Shaping a minibinder against ThiS

A phenylalanine on a beta strand marks the site considered here on ThiS, a thiamine biosynthesis protein from Alteromonadales. Alanines and valines lie nearby, along with a stretch rich in polar side chains. The binder is a helical minibinder of 94 residues. All structures and binding outcomes here are computed, with no measurements behind them.

Target sequence: MQITVNDKVTEVAEGLSLKQLLELLSVDENGLALAVNQRVINRTLWPQHALHADDQVTLFTVVAGG

Starting binder: SDEEVLRIARSFIAKFKKAAKKFEALANDKNYSKEELNRIEKEFLELGRELFEFVPKVEEELEEMDDELSELIFEALSLPTQLQKDMDRFIENN

Each step makes substitutions in the reference, meaning the best binder so far.

Step 1. Binder E59, on helix 2, contacts target N42 and forms a salt bridge with R43. Binder L77, on helix 3, rests on target A33 and F60. What is your call on E59→L/L77→V: keep, cut, or indifferent?

Result: Cut; predicted binding worsens greatly. No reliable bound arrangement emerges. Losing a charge pair and shortening a hydrophobic side chain could both contribute.

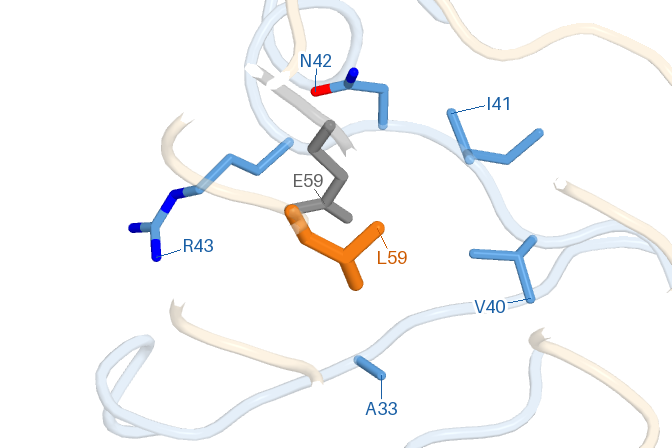
E59→L near target N42 and R43, with the old side chain gray, the new one orange and target residues blue. Throughout, dashed lines are the polar contacts of just the one model drawn; the description keeps to bonds found in a majority of the models.

Step 2. Binder L45, on helix 2, touches target V63, E59 meets target N42 and R43, and loop residue M65 lies against target V40. Does L45→K/E59→G/M65→L weaken modelled binding?

Result: Yes, it is predicted to. K45 contacts target G65, L65 keeps target V40, and G59 only grazes target N42. The lost salt bridge or the lost nonpolar contact with target V63 may be responsible.

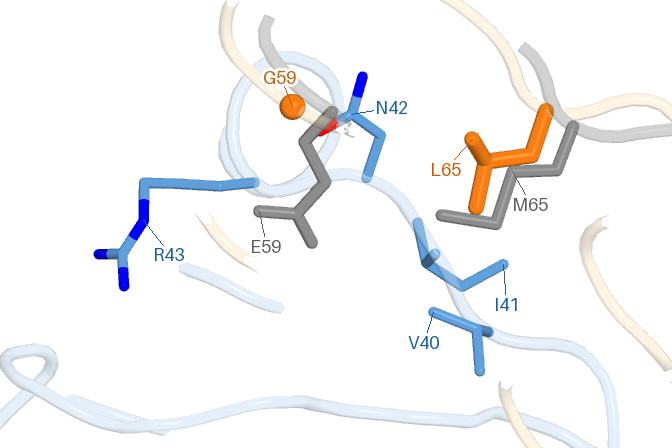
E59→G and M65→L beside target V40, N42 and R43.

Step 3. Binder E59 pairs with target R43, loop residue E63 brushes target N42 and L45, and S70 on helix 3 hydrogen-bonds to the backbone of target V40. If built, would E59→Q/E63→R/S70→Y be expected to bind better than the reference?

Result: Probably not; it is predicted to fall far short. The variant cannot be placed on the target with confidence. Tyrosine may crowd the target loop, and the added positive charge may sit badly near its arginines.

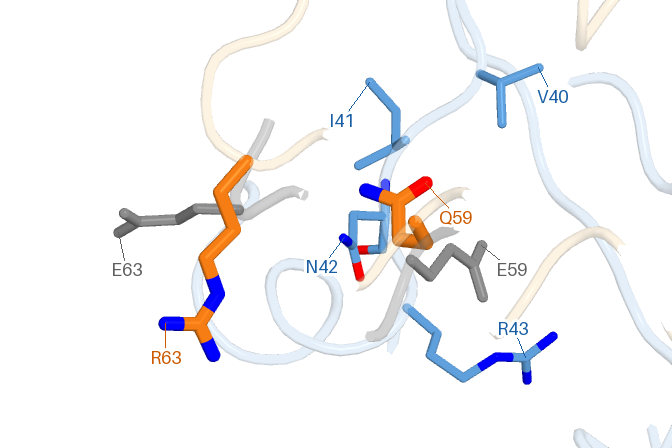
E59→Q and E63→R overlaid on the reference pose, near target N42 and R43.

Step 4. Binder R49 on helix 2 and P80 on helix 3 make no lasting target contact, while S70 bonds to the backbone of target V40. Is R49→N/S70→N/P80→M expected to bind worse?

Result: No, it is predicted to bind far better, and becomes the reference. N70 hydrogen-bonds to the backbone of both target Q38 and V40 and leans on R39, while binder N49 and M80 only skim the surface. Binder F52 gains target A33 and the M65 backbone bonds to target R39, though E59 loses target R43 and L62 its bond to target N42. The extra bonds may help, as may removing a helical proline, but the credit cannot be divided.

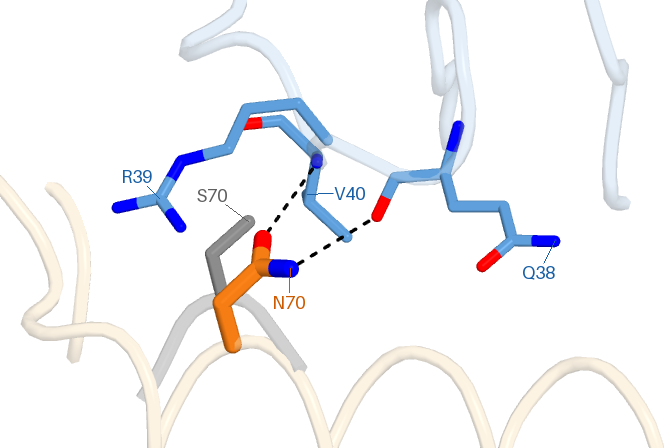
S70→N with target Q38, R39 and V40.

Step 5. Binder F52, on helix 2, covers target G31 to A33 and F60 to V62, and E59 rests against target N42. Keep, cut, or indifferent on F52→W/E59→K?

Result: Cut; modelled binding drops sharply. Both new residues keep the same partners, but binder N70 loses its bond to target Q38 and L77 leaves target A33. The larger ring may wedge the surfaces apart, and lysine may repel target R43.

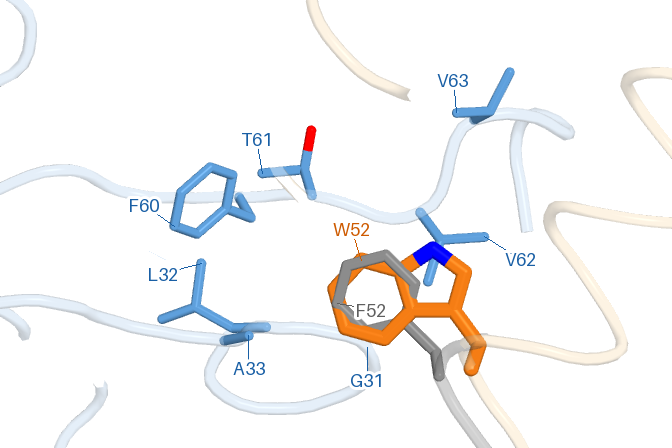
F52→W among target G31 to A33 and F60 to V63.

Step 6. Binder M65 holds target R39 and V40, N70 bonds to target Q38 and V40, and L77 sits on target A33 and F60. Does M65→Y/N70→Q/L77→F weaken computed binding?

Result: Yes, greatly, in the prediction. Y65 hardly reaches target R39, Q70 loses the bond to target Q38, and F77 keeps the old partners. Glutamine offers the same amide as asparagine, but perhaps on too long an arm.

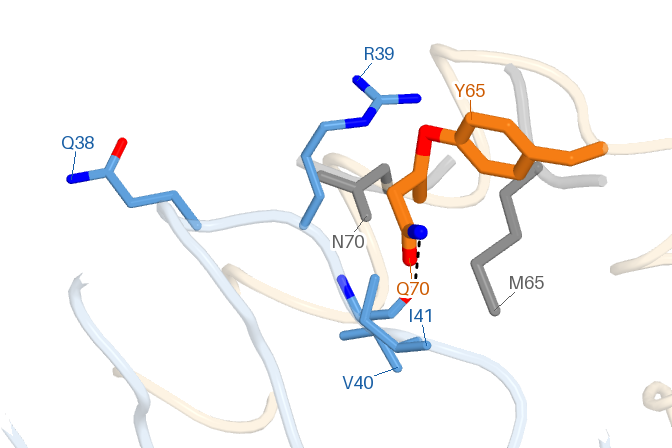
N70→Q and M65→Y along target Q38 to I41.

Step 7. Binder E41, on helix 2, has no stable target partner, while N70 bonds to the backbone of target Q38 and V40. Would E41→R/N70→V, once made, be expected to outbind the reference?

Result: Probably not; it is predicted to trail badly. V70 still touches target R39, but its side chain cannot hydrogen-bond, and binder M65 loses its bond too. These losses likely outweigh a new salt bridge from binder E71 to target R39.

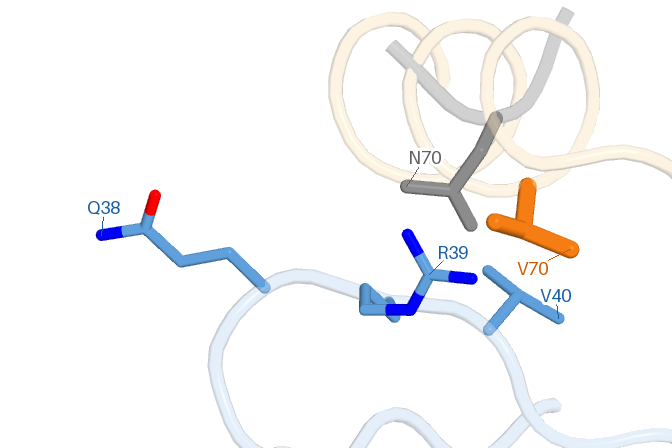
N70→V facing target Q38, R39 and V40.

Step 8. Binder F52 spreads over target G31 to A33 and F60 to V62. Is F52→M expected to bind worse?

Result: No, better by prediction, and it is carried forward. M52 touches just target L32, A33 and V62, so added contact does not explain the gain. A flexible nonpolar chain may fit here more easily than a rigid ring.

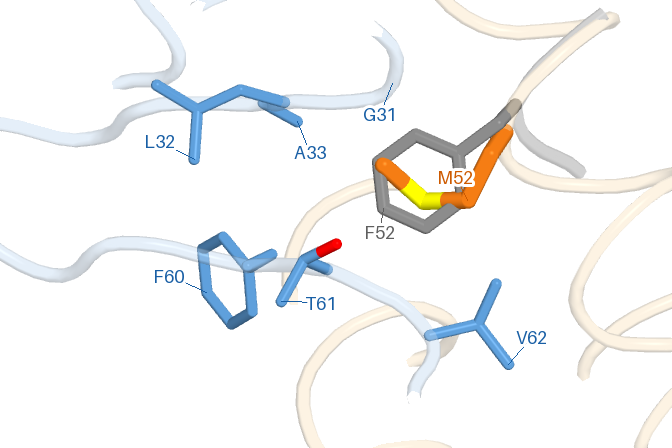
F52→M near target L32, A33, F60 and V62.

Step 9. Binder E59 touches target N42 and bonds to it through its own backbone. D88, on helix 3, has no steady partner. Is E59→Q/D88→K a keep, a cut, or indifferent?

Result: Indifferent; computed binding is flat, and the reference stays. Q59 preserves both interactions with target N42, suggesting that the negative charge is dispensable in this design.

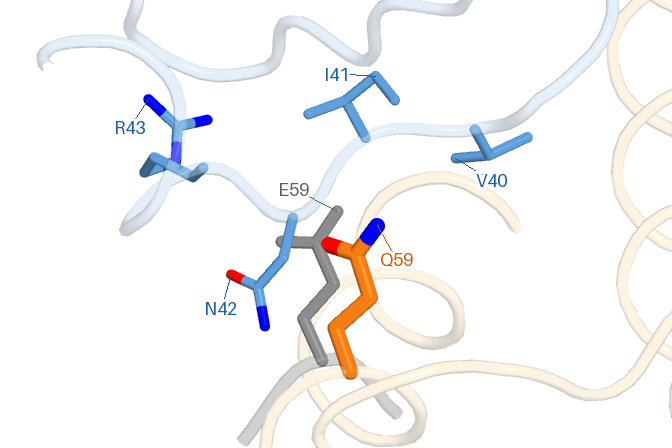
E59→Q beside target N42 and R43.

Step 10. Binder M65 engages target R39 and V40, and F74 on helix 3 lies against target A35, Q38 and F60. Does M65→L/F74→R weaken predicted binding?

Result: Yes, weaker binding is expected. L65 keeps the old contacts, but R74 touches target Q38 and V40 while giving up A35 and F60. Binder N70 also loses its bond to target Q38. A charged group probably suits this nonpolar patch poorly.

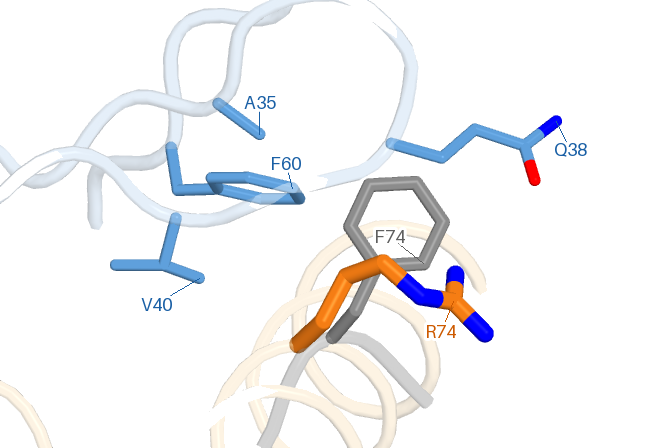
F74→R with target A35, Q38, V40 and F60.

Step 11. Binder E3, on helix 1, makes no lasting contact, and N49 just reaches target V62. If built, would E3→Q/N49→Y be expected to beat the reference?

Result: Probably not; they are predicted to be about even, so neither substitution stays. Binder Y49 and M80 settle against target V62, while Q84 loses its packing against target V63. The changes may cancel.

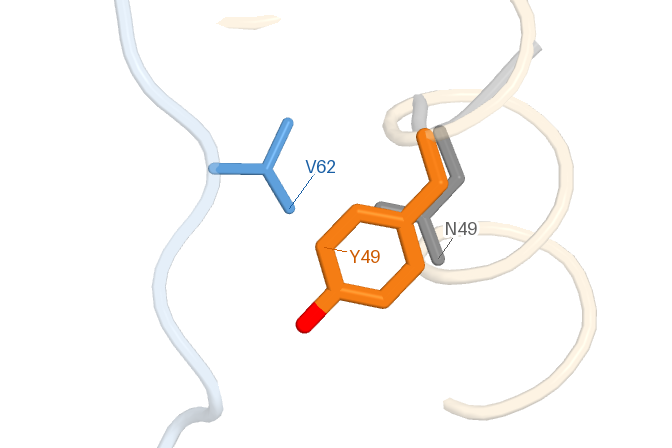
N49→Y next to target V62.

Step 12. On binder helix 3, T81 grazes target F60 and D88 has no regular contact. Is T81→S/D88→I predicted to bind worse?

Result: No, modelled binding improves, making this the reference. S81 sits against target F60, while I88 finds no partner. Binder M80 and Q84 gain target V62, and E59 bonds to the backbone of target R43. The smaller serine may let the helix come closer, although an indirect effect of I88 is possible.

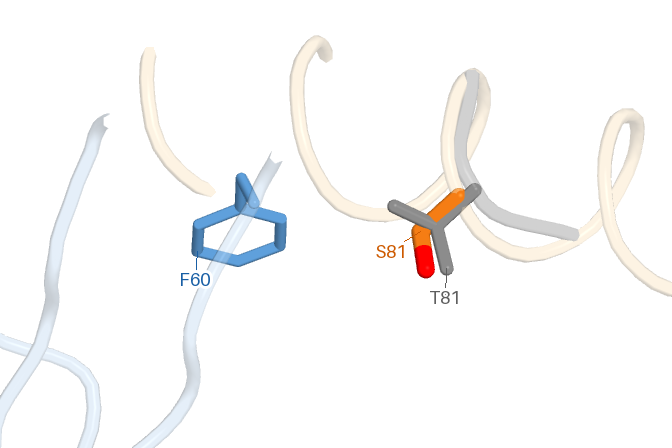
T81→S beside target F60.

Step 13. Binder F74 and L77 share target F60, with the first also reaching target A35 and Q38 and the second target A33. Your call on F74→L/L77→V: keep, cut, or indifferent?

Result: Cut; predicted binding is much weaker. Both still touch target F60, but L74 loses target A35 and V77 loses target A33. Alanines project very little, so shorter side chains probably cannot reach them.

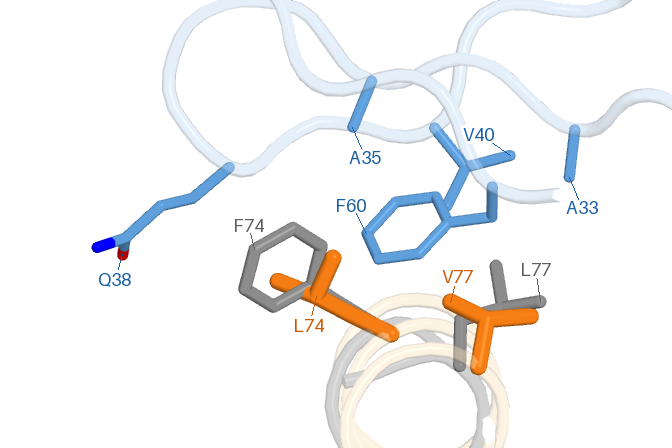
F74→L and L77→V over target A33, A35 and F60.

Step 14. Binder L77 contacts target A33 and F60, and M80 touches target V62. Q84, further along helix 3, bonds to the backbone of target T61 and V63 and rests on V62 and V63. Does L77→D/M80→I/Q84→M weaken modelled binding?

Result: Yes, a severe loss is predicted. There is no dependable complex to inspect. Burying aspartate against nonpolar residues is likely costly, and methionine cannot replace glutamine's hydrogen bonds.

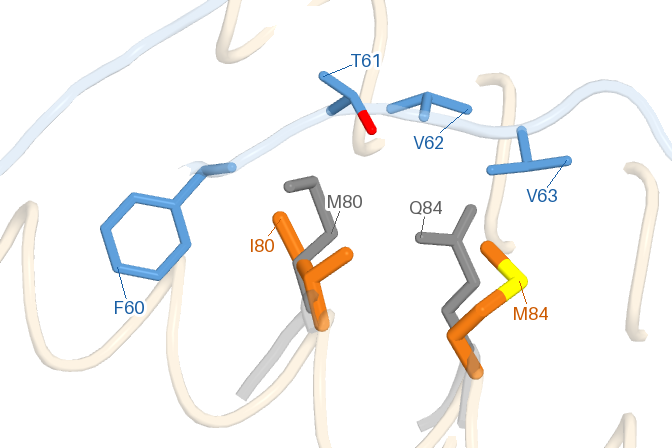
Q84→M and M80→I overlaid on the reference pose, along target F60 to V63.

Step 15. Binder M87, on helix 3, has no persistent target contact. Would an M87→I variant be expected to bind better than the reference?

Result: Probably not; they are predicted to be about level, and M87 stays. I87 also lacks a partner, which probably explains the indifference.

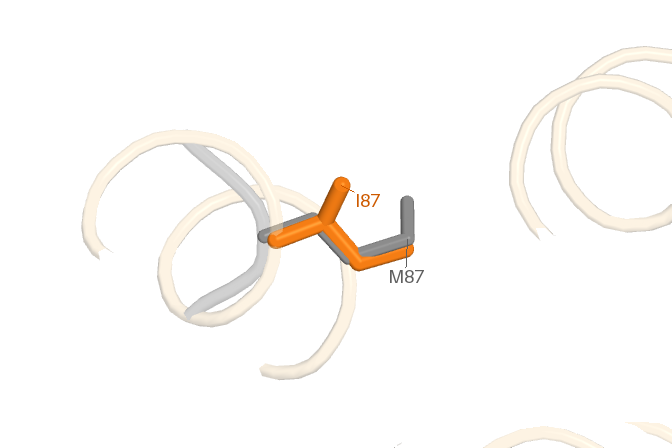
M87→I, with no target residue close enough to draw.

Step 16. Binder V55, on helix 2, brushes target A33, and L77 covers target A33 and F60. Is V55→P/L77→K expected to bind worse?

Result: Yes, far worse, as computed. The binder finds no convincing position on the target. Proline may distort helix 2, and lysine would bring charge onto a hydrophobic patch.

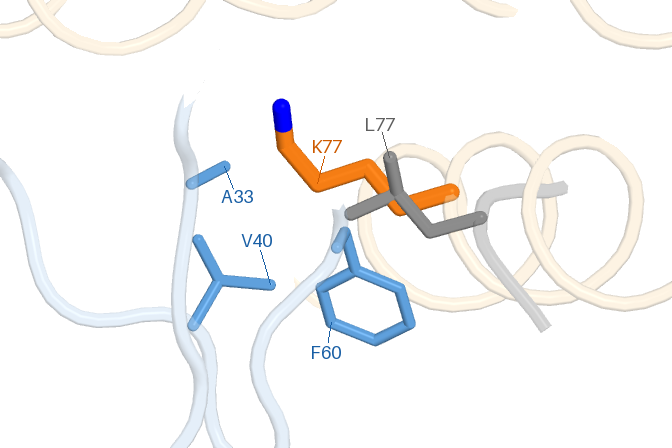
L77→K near target A33, V40 and F60.

Step 17. Binder loop residues L62 and E63 only lightly touch target N42. Keep, cut, or indifferent on L62→Y/E63→L?

Result: Keep; predicted binding improves, and this becomes the reference. Both new residues bond to target N42 through their backbones, and L63 also lies against target N42 and L45. Binder P56 gains target R43. Leucine plausibly suits target L45 better than glutamate does, though either substitution could reposition the loop.

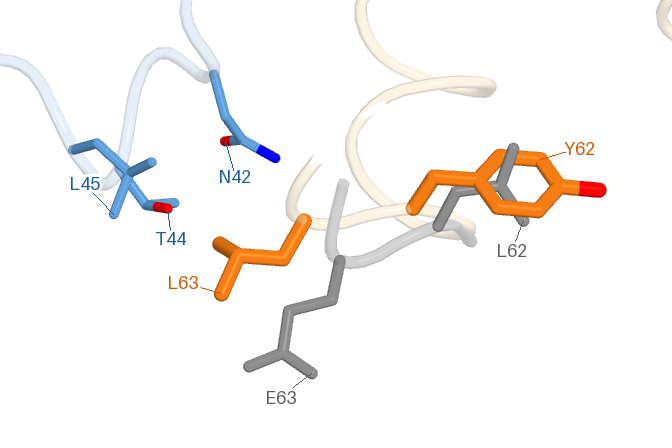
E63→L and L62→Y with target N42, T44 and L45.

Step 18. Binder P56, on helix 2, rests on target R43, and S78, on helix 3, skims target F60. Does P56→R/S78→W weaken predicted binding?

Result: No, modelled binding looks unaffected, and the reference stands. R56 only brushes target G31, and W78 grazes target T58 and F60. Both positions seem to lie at a tolerant edge.

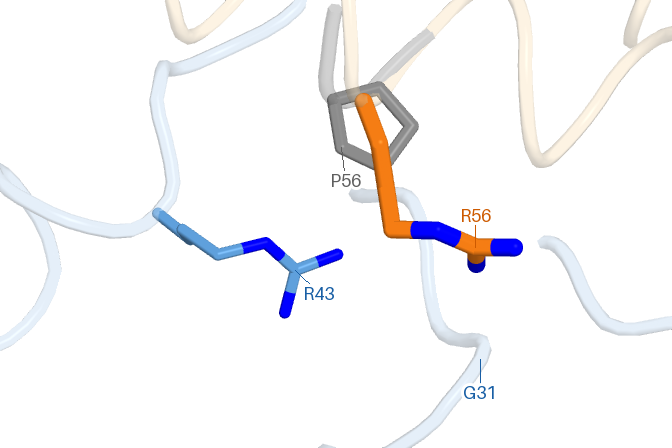
P56→R near target G31 and R43.

The best design is the one from step 17. It carries R49→N/F52→M/L62→Y/E63→L/S70→N/P80→M/T81→S/D88→I and is predicted to bind far better than the start.

Final binder: SDEEVLRIARSFIAKFKKAAKKFEALANDKNYSKEELNRIEKEFLELGNELMEFVPKVEEEYLEMDDELNELIFEALSLMSQLQKDMIRFIENN

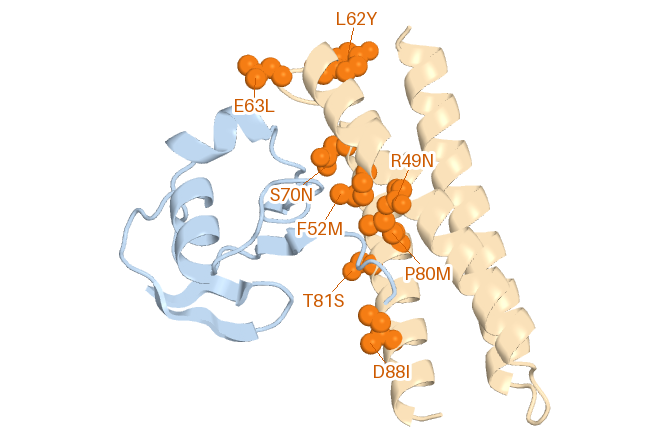
The final complex, with the target pale blue, the binder pale orange and side chains changed from the start as orange spheres.

The predictions favor a hydrophobic center of the right size: binder F74 and L77 over target A33, A35 and F60, with flexible methionine at 52 and small serine at 81 alongside. On either side, amides bond to the target backbone, binder N70 to target Q38 and V40, and binder Q84 to target T61 and V63. The binder backbone at 59, 62 and 63 holds target N42, while nonpolar L63, M65 and M80 cover target L45, V40 and V62, respectively.

They disfavor charged or shorter side chains at binder 74 and 77, tyrosine, glutamine or valine at 70, tryptophan at 52, and proline at 55 or 80. Apart from the preference for methionine over phenylalanine at 52, these lessons are inferred from substitutions made in combination.